Scientist: The target is Cx9C motif-containing protein 4, mitochondrial, from Agaricomycetes, possibly just one domain of it.

Target sequence: MPSKPACQAEACDLQSCLNKHAYQPEKCDTVLRQLYECCDKFHTETSGSGESSACPQHSVVQRWLRNHPKGGA

Starting nanobody, numbered sequentially: EVQLVESGGGLVQPGGSLRLSCTASGMSSSLGIMGWYRQAPGNQRELAATISSDGTTNYADSVKGRFTISRDKNTVYLQMNSLKPEDTAVYYCHLLALLPKRGLTSYWGQGTQVTVSS

Predicted structure:
């Protein structure tokens, strides 16, 4: 059985949300955060050398997370 | 850089057909949505039809049964049958994609005019 790309479940959740909100993608920020949290862990665990089709470059993921902190957390 | 190239618009009589195409050049991506939104004079831009990378389609109620969206790699096609005067609008190709260097990014084409008039 071939292994799944990292964070594929979170990517599927994002795709489902975007299918409903393609013209207002900001409505999917909660799901996008969940994906990027997974991607941040993935990049950290692979020391920046891993790649997944579900994840942008580590710097892109980290910048987005810094600019979109959880409210009240 | 990603660019969207649209074609296929024009003038047709009510009941006629047109086929739009849109090609996204400069990218390859496995997650995203492509499709068409349309804007008639004096109205807001509205969804007409989309197809996601997983094959899921979505149609506005006003076009269901008459429009069919399909995808071949980076090109999407919108077959528009049984056209009505109320379908008259500028149709804009839209790409929403998760990109390695930009993250979740939206691109719009230049628009192609569809006019349905006797």
């Amino acid at each position: 059985m071939p292994s799944k790309p990292a964070c594929q479940a979170e990517a599927c959740d994002l795709q489902s949300c975007l299918n409903k909100h393609a013209y207002q993608p900001e409505k999917c920020d909660t799901v996008l955060r969940q994906l990027y949290e997974c991607c941040d862990k993935f990049h950290t665990e692979t020391s920046g050398s891993g790649e997944s089709s579900a994840c942008p470059q580590h710097s892109v993921v980290q910048r987005w997370l810094r600019n979109h902190p959880k409210g009240g957390a | 850089e990603v660019q969207l190239v649209e074609s296929g618009g024009g003038l047709v009589q009510p009941g006629g057909s047109l086929r739009l195409s849109c090609t996204a050049s400069g990218m390859s991506s496995s997650l995203g949505i492509m499709g068409w939104y349309r804007q008639a004079p004096g109205n807001q831009r509205e969804l007409a039809a989309t197809i996601s990378s997983d094959g899921t389609t979505n149609y506005a109620d006003s076009v269901k049964g008459r429009f069919t969206i399909s995808r071949d790699k980076n090109t999407v096609y919108l077959q528009m049958n049984s056209l009505k005067p109320e379908d008259t609008a500028v149709y804009y190709c839209h790409l929403l994609a998760l990109l390695p260097k930009r993250g979740l990014t939206s691109y719009w084409g230049q628009g192609t005019q569809v006019t349905v008039s006797s």

Colleague: None of these binders has been made or tested; structures and binding effects alike are predictions.

Scientist: Binder Ser53 in CDR2 hydrogen-bonds to target Gln15, and Leu98 in CDR3 rests against target Tyr36 and Pro56. Is p.Ser53Ala/p.Leu98Arg predicted to be an improvement?

Colleague: No, a large step backward. Ala53 has no stable contact, Arg98 lies against target Leu18 instead, and the pose shifts. Losing a hydrogen bond and putting charge on a hydrophobic patch could both contribute.

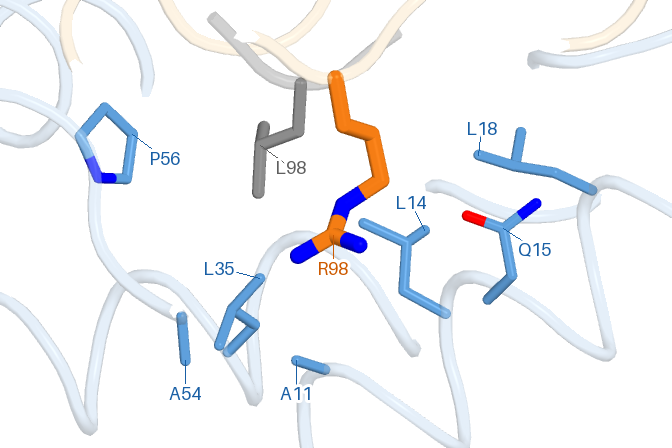
p.Leu98Arg near target Leu18 and Pro56, with the old side chain gray, the new one orange and target residues blue. Dashes in these pictures mark polar contacts in a single prediction; the text counts only contacts that most of the models share.

Scientist: Arg102 in CDR3 grazes target Val60. Is p.Arg102Ile deleterious to binding?

Colleague: No, it is predicted to be neutral. Isoleucine also only grazes that valine, so the position seems peripheral.

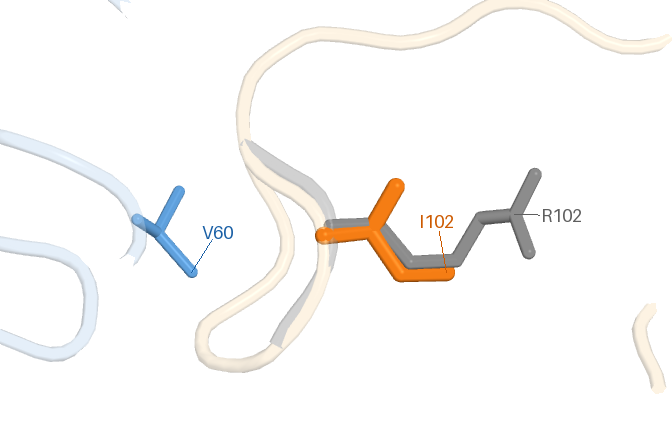
p.Arg102Ile beside target Val60.

Scientist: Ser52 in CDR2 lightly touches target Gln15 and Asn19. Does p.Ser52Gly leave binding better or worse?

Colleague: Better, in the model, and this becomes the parent sequence. Gly52 remains marginal, but binder Thr56 gains a hydrogen bond to target Asn19, and binder Asn58 gains one to that residue's backbone. Removing the side chain may let the loop settle closer.

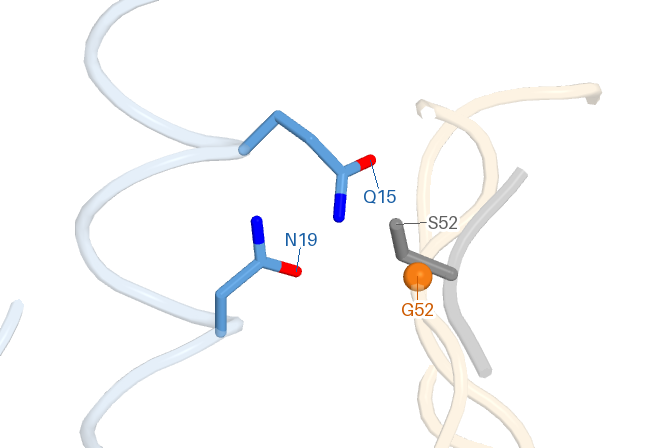
p.Ser52Gly beside target Gln15 and Asn19.

Scientist: Leu31 in CDR1 sits against target Ala11 and Leu14. How does p.Leu31Val fare?

Colleague: About equally, by prediction. Valine loses Ala11 but keeps Leu14, which may be enough hydrophobic contact. Leucine stays.

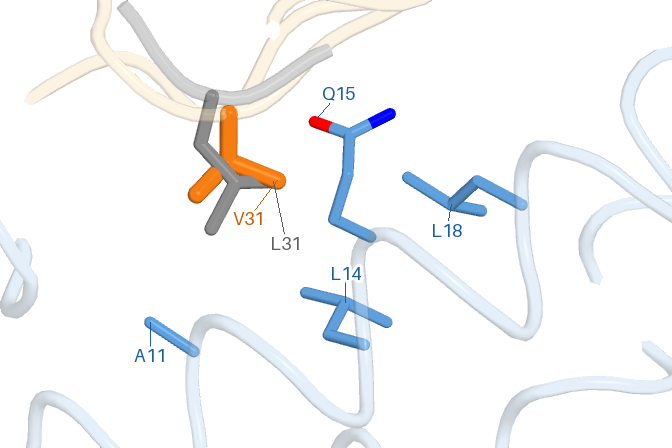
p.Leu31Val near target Ala11 and Leu14.

Scientist: Asp54 in CDR2 leans on target Gln15 and hydrogen-bonds to Asn19, while Leu99 in CDR3 skims target Pro56. Does p.Asp54Glu/p.Leu99Glu improve on the parent sequence?

Colleague: No, it is predicted to be far worse. Glu54 hydrogen-bonds to Gln15 instead, and Glu99 still skims Pro56. Binder Thr56 loses its bond to target Asn19, and binder Leu96 leaves target Pro25. Either substitution could be responsible.

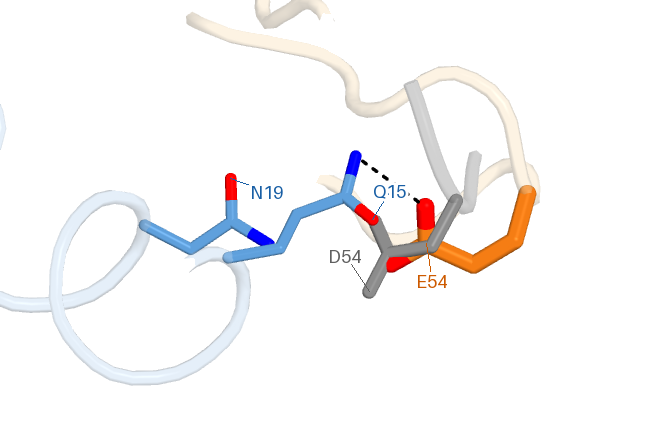
p.Asp54Glu beside target Gln15 and Asn19.

Scientist: Leu99 has that slight contact with target Pro56, and Lys101, also in CDR3, brushes target Gln57 and Val60. Is p.Leu99Lys/p.Lys101Tyr deleterious?

Colleague: Yes, severely so in the prediction. No reliable binding arrangement emerges, so contacts cannot explain it. Both variants with a charge at 99 have done poorly, but each carries a second substitution.

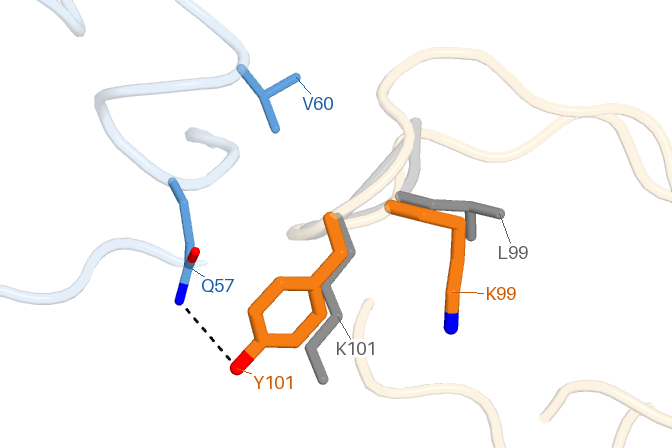
p.Leu99Lys/p.Lys101Tyr near target Gln57 and Val60.

Scientist: Ile33 in CDR1 contacts target Ala22. Is binding better or worse with p.Ile33Val?

Colleague: Predicted binding is better, and the parent sequence takes valine. It touches target Leu18 as well as Ala22, so the shorter side chain may fit more snugly against this helix.

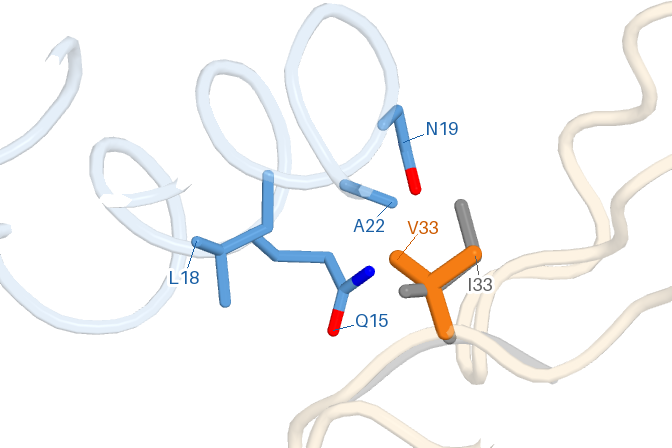
p.Ile33Val near target Leu18 and Ala22.

Scientist: Leu31 still touches target Ala11 and Leu14. How does p.Leu31Val fare in this new background?

Colleague: Again about equally in the model. Valine contacts target Leu14 and Gln15, giving up Ala11. Either hydrophobic residue seems to serve, and leucine remains.

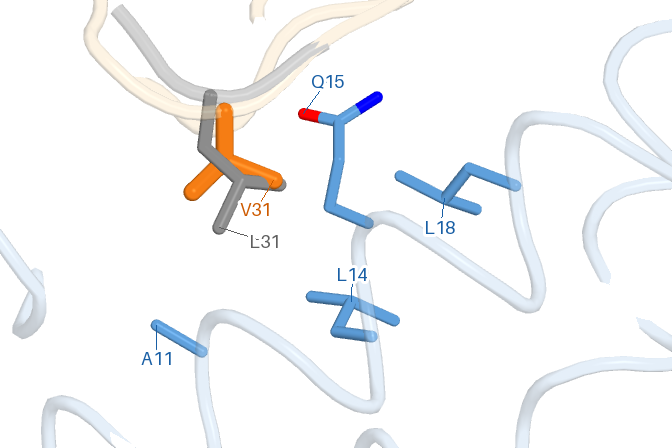
p.Leu31Val near target Ala11, Leu14 and Gln15.

Scientist: Val33 lies against target Leu18 and Ala22. Is p.Val33Leu an improvement?

Colleague: No, a predicted step backward. Leucine touches the same residues, so the contacts alone don't explain it. Since valine also outdoes isoleucine, the space probably suits a smaller side chain.

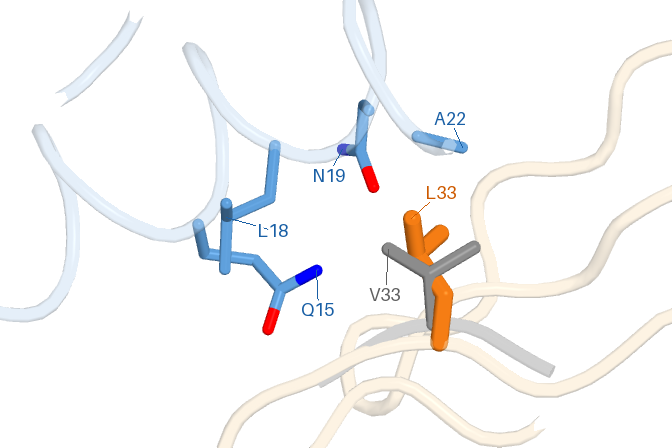
p.Val33Leu near target Leu18 and Ala22.

Scientist: Gly32 in CDR1 hydrogen-bonds through its backbone to target Gln15. Is p.Gly32Pro deleterious?

Colleague: Yes, strongly, as modelled. Pro32 makes no lasting contact. Binder Tyr37 and Thr50 pick up target Ala22, but contacts with target Ala11, Gln15 and Asn19 are lost elsewhere. Proline lacks an amide hydrogen and restricts the backbone, either of which could break the bond to Gln15.

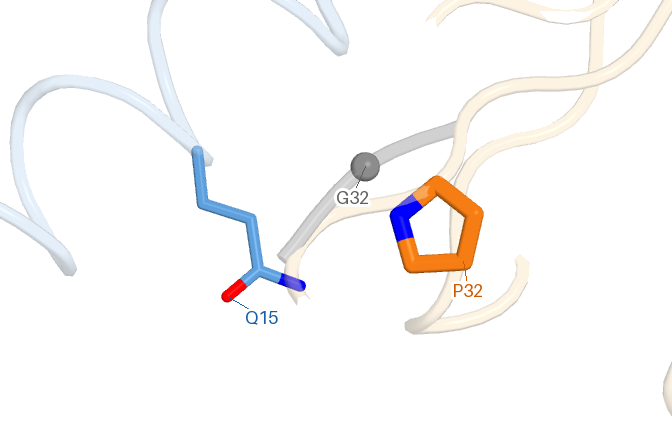
p.Gly32Pro beside target Gln15.

Scientist: Leu31 covers target Ala11 and Leu14, and Pro100 in CDR3 shares a backbone-to-backbone hydrogen bond with target Gln57. Is p.Leu31Gln/p.Pro100Asn better or worse?

Colleague: Much worse, by prediction. Gln31 only brushes target Gln15, Asn100 has no stable partner, and CDR2 rearranges its bonds to target Asn19. Glutamine probably suits the hydrophobic patch poorly, and proline may have held CDR3 in shape; the effects can't be separated.

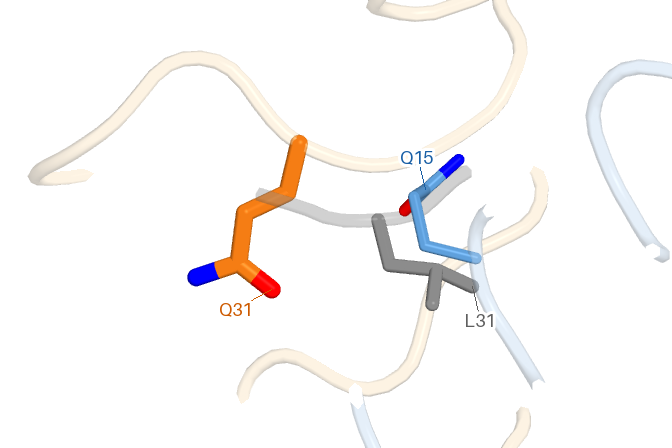
p.Leu31Gln near target Gln15, with the old binder overlaid on the new pose.

Scientist: With Leu31 on that same patch and Gly52 just reaching target Gln15 and Asn19, how does p.Leu31Pro/p.Gly52Asn fare?

Colleague: It is predicted to fare far worse. Pro31 holds no contact, while Asn52 presses against Gln15. Binder Asp54 loses both target partners, and binder Val33 loses target Ala22. Proline may distort CDR1, asparagine may crowd CDR2, or both.

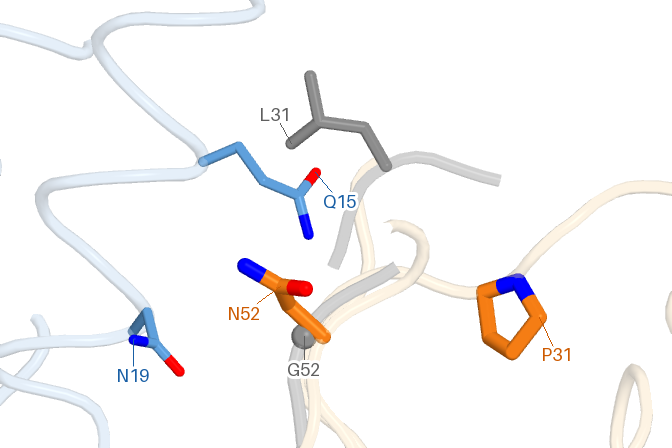
p.Leu31Pro/p.Gly52Asn near target Gln15 and Asn19, with the old binder overlaid on the new pose.

Scientist: Gly32 has its backbone bond to target Gln15, and Leu96 in CDR3 touches target Leu18, Ala22 and Pro25. Does p.Gly32Asn/p.Leu96Val improve on the parent sequence?

Colleague: Yes, a predicted improvement, and both substitutions carry forward. Asn32 keeps the backbone bond, and Val96 keeps Ala22 and Pro25 while releasing Leu18. Neither gains a contact, so the reason is unclear and neither earns the credit alone.

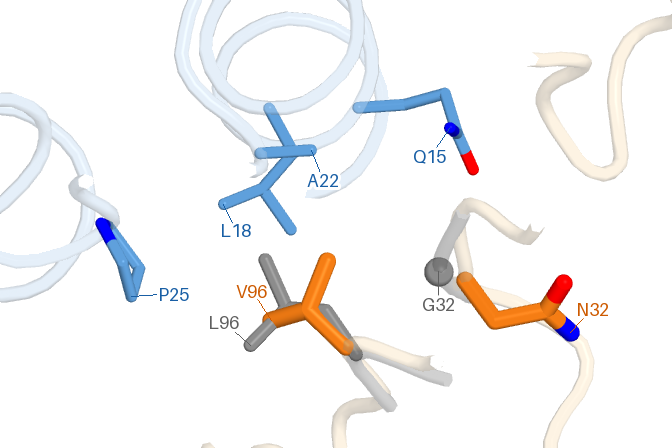
p.Gly32Asn/p.Leu96Val near target Gln15, Leu18, Ala22 and Pro25.

Scientist: Asp54 still touches target Gln15 and bonds to Asn19, and Leu99 skims target Pro56. Is p.Asp54Glu/p.Leu99Met deleterious?

Colleague: No, it is computed to be neutral and is not kept. Both new residues preserve those contacts, though binder Thr56 loses its bond to Asn19. That casts suspicion on Glu99 in the earlier pairing, although the parent sequence has since changed.

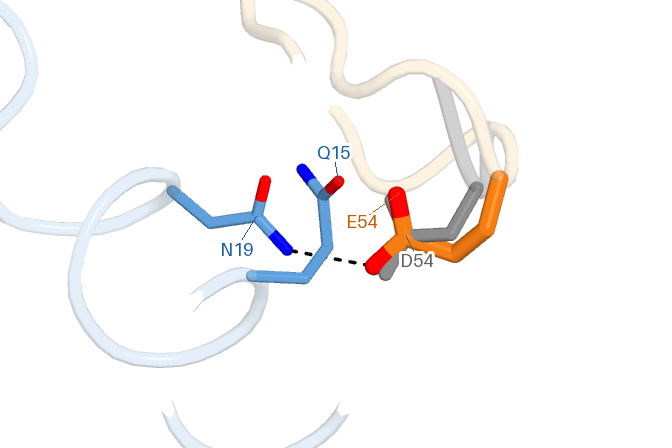
p.Asp54Glu beside target Gln15 and Asn19.

Scientist: Thr50 in CDR2 only just reaches target Asn19. Is binding better or worse with p.Thr50Val?

Colleague: Neither; predicted binding looks about equal. The similarly shaped valine stays marginal, and binder Thr56 loses its bond to Asn19. Threonine stays, though its hydroxyl seems dispensable.

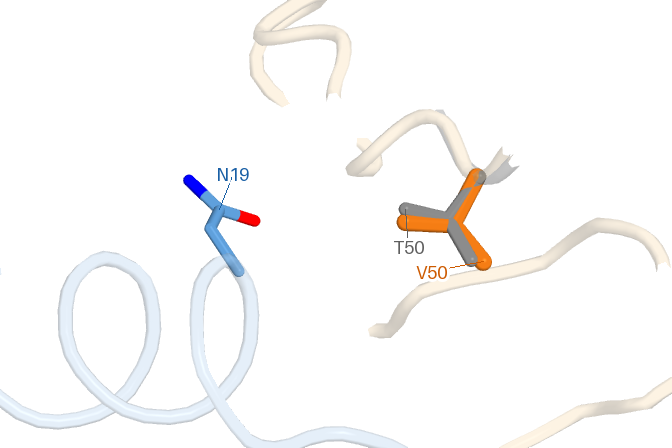
p.Thr50Val beside target Asn19.

Scientist: Ser53 hydrogen-bonds to target Gln15. How does p.Ser53Asn fare?

Colleague: About equally in the model, so serine remains. Asn53 only brushes Gln15, suggesting that this bond is expendable. That hints at Arg98 as the problem in the first variant, without isolating it.

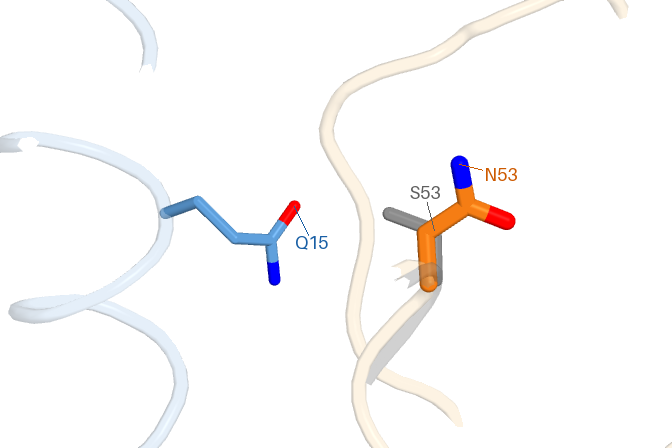
p.Ser53Asn beside target Gln15.

Scientist: Asn32 bonds through its backbone to target Gln15, and Val96 sits against target Ala22 and Pro25. Is p.Asn32Ile/p.Val96Phe an improvement?

Colleague: No, a large predicted step backward. Ile32 touches Gln15 without the hydrogen bond, and Phe96 adds target Leu18. Despite new bonds from binder Thr50 to target Asn19, binder Leu31 loses target Ala11, Leu14 and Gln15. Either bulkier residue might displace CDR1.

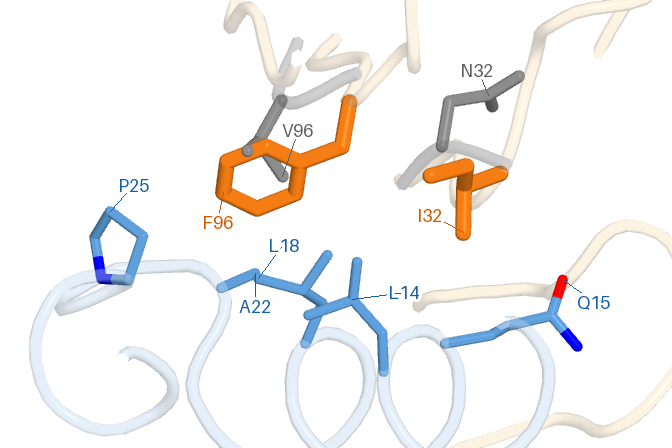
p.Asn32Ile/p.Val96Phe near target Gln15, Leu18, Ala22 and Pro25.

Scientist: Thr50 has only its faint contact with target Asn19. Is p.Thr50Arg deleterious?

Colleague: No, it is predicted to be neutral and is not kept. Arginine hydrogen-bonds to the backbone of target Asn19 and Lys20 and touches Ala22, but binder Asn58 loses its bond to the Asn19 backbone. Gain and loss may cancel.

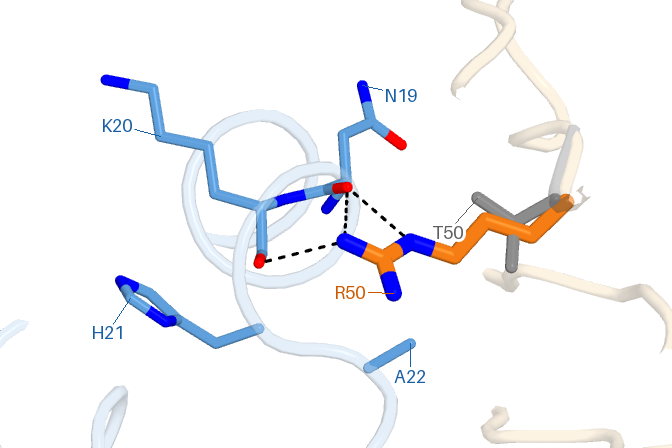
p.Thr50Arg near target Asn19, Lys20 and Ala22.

Scientist: Which design is best overall?

Colleague: The one carrying p.Gly32Asn/p.Ile33Val/p.Ser52Gly/p.Leu96Val. It has a confidently modelled interface and is predicted to bind far better than the starting nanobody.

Its sequence: EVQLVESGGGLVQPGGSLRLSCTASGMSSSLNVMGWYRQAPGNQRELAATIGSDGTTNYADSVKGRFTISRDKNTVYLQMNSLKPEDTAVYYCHLVALLPKRGLTSYWGQGTQVTVSS

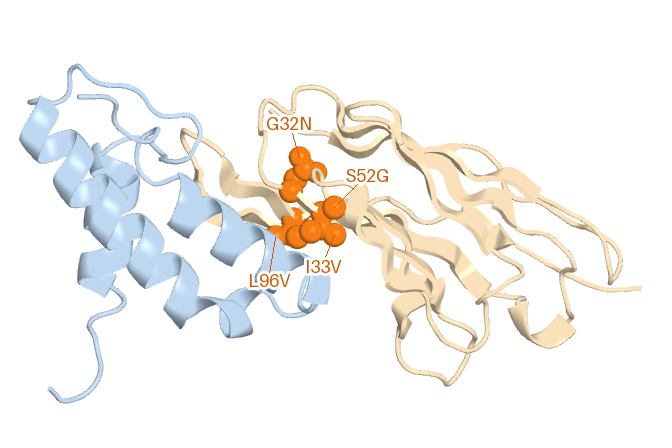
The final complex, with the target pale blue, the binder pale orange and side chains that differ from the start as orange spheres.

Scientist: What does this target want from a binder?

Colleague: The predictions favor modestly sized hydrophobic side chains against its helices: leucine or valine at binder position 31 for target Leu14, valine at 33 for Leu18 and Ala22, and valine at 96, adopted together with Asn32, for Ala22 and Pro25.

They also favor polar partners for target Gln15 and Asn19. The backbone of binder residue 32 bonds to Gln15, while Asp54, Thr56 and Asn58 engage Asn19, apparently helped by glycine at 52.

In CDR3, Leu98 covers target Tyr36 and Pro56, Pro100 bonds to the backbone of target Gln57, and Leu104 meets target Leu18 and Leu32. Framework Tyr37 and Trp108 flank target Tyr23. Of these, only 98 and 100 are varied, and never alone. Binder positions 50, 53 and 102 tolerate the single substitutions tried.

The predictions argue against proline at 32 and residues larger than valine at 33. Less certainly, because the evidence comes from paired substitutions, they disfavor glutamine or proline at 31, added bulk at 52, isoleucine at 32 with phenylalanine at 96, charge at 98 or 99, and replacing Pro100.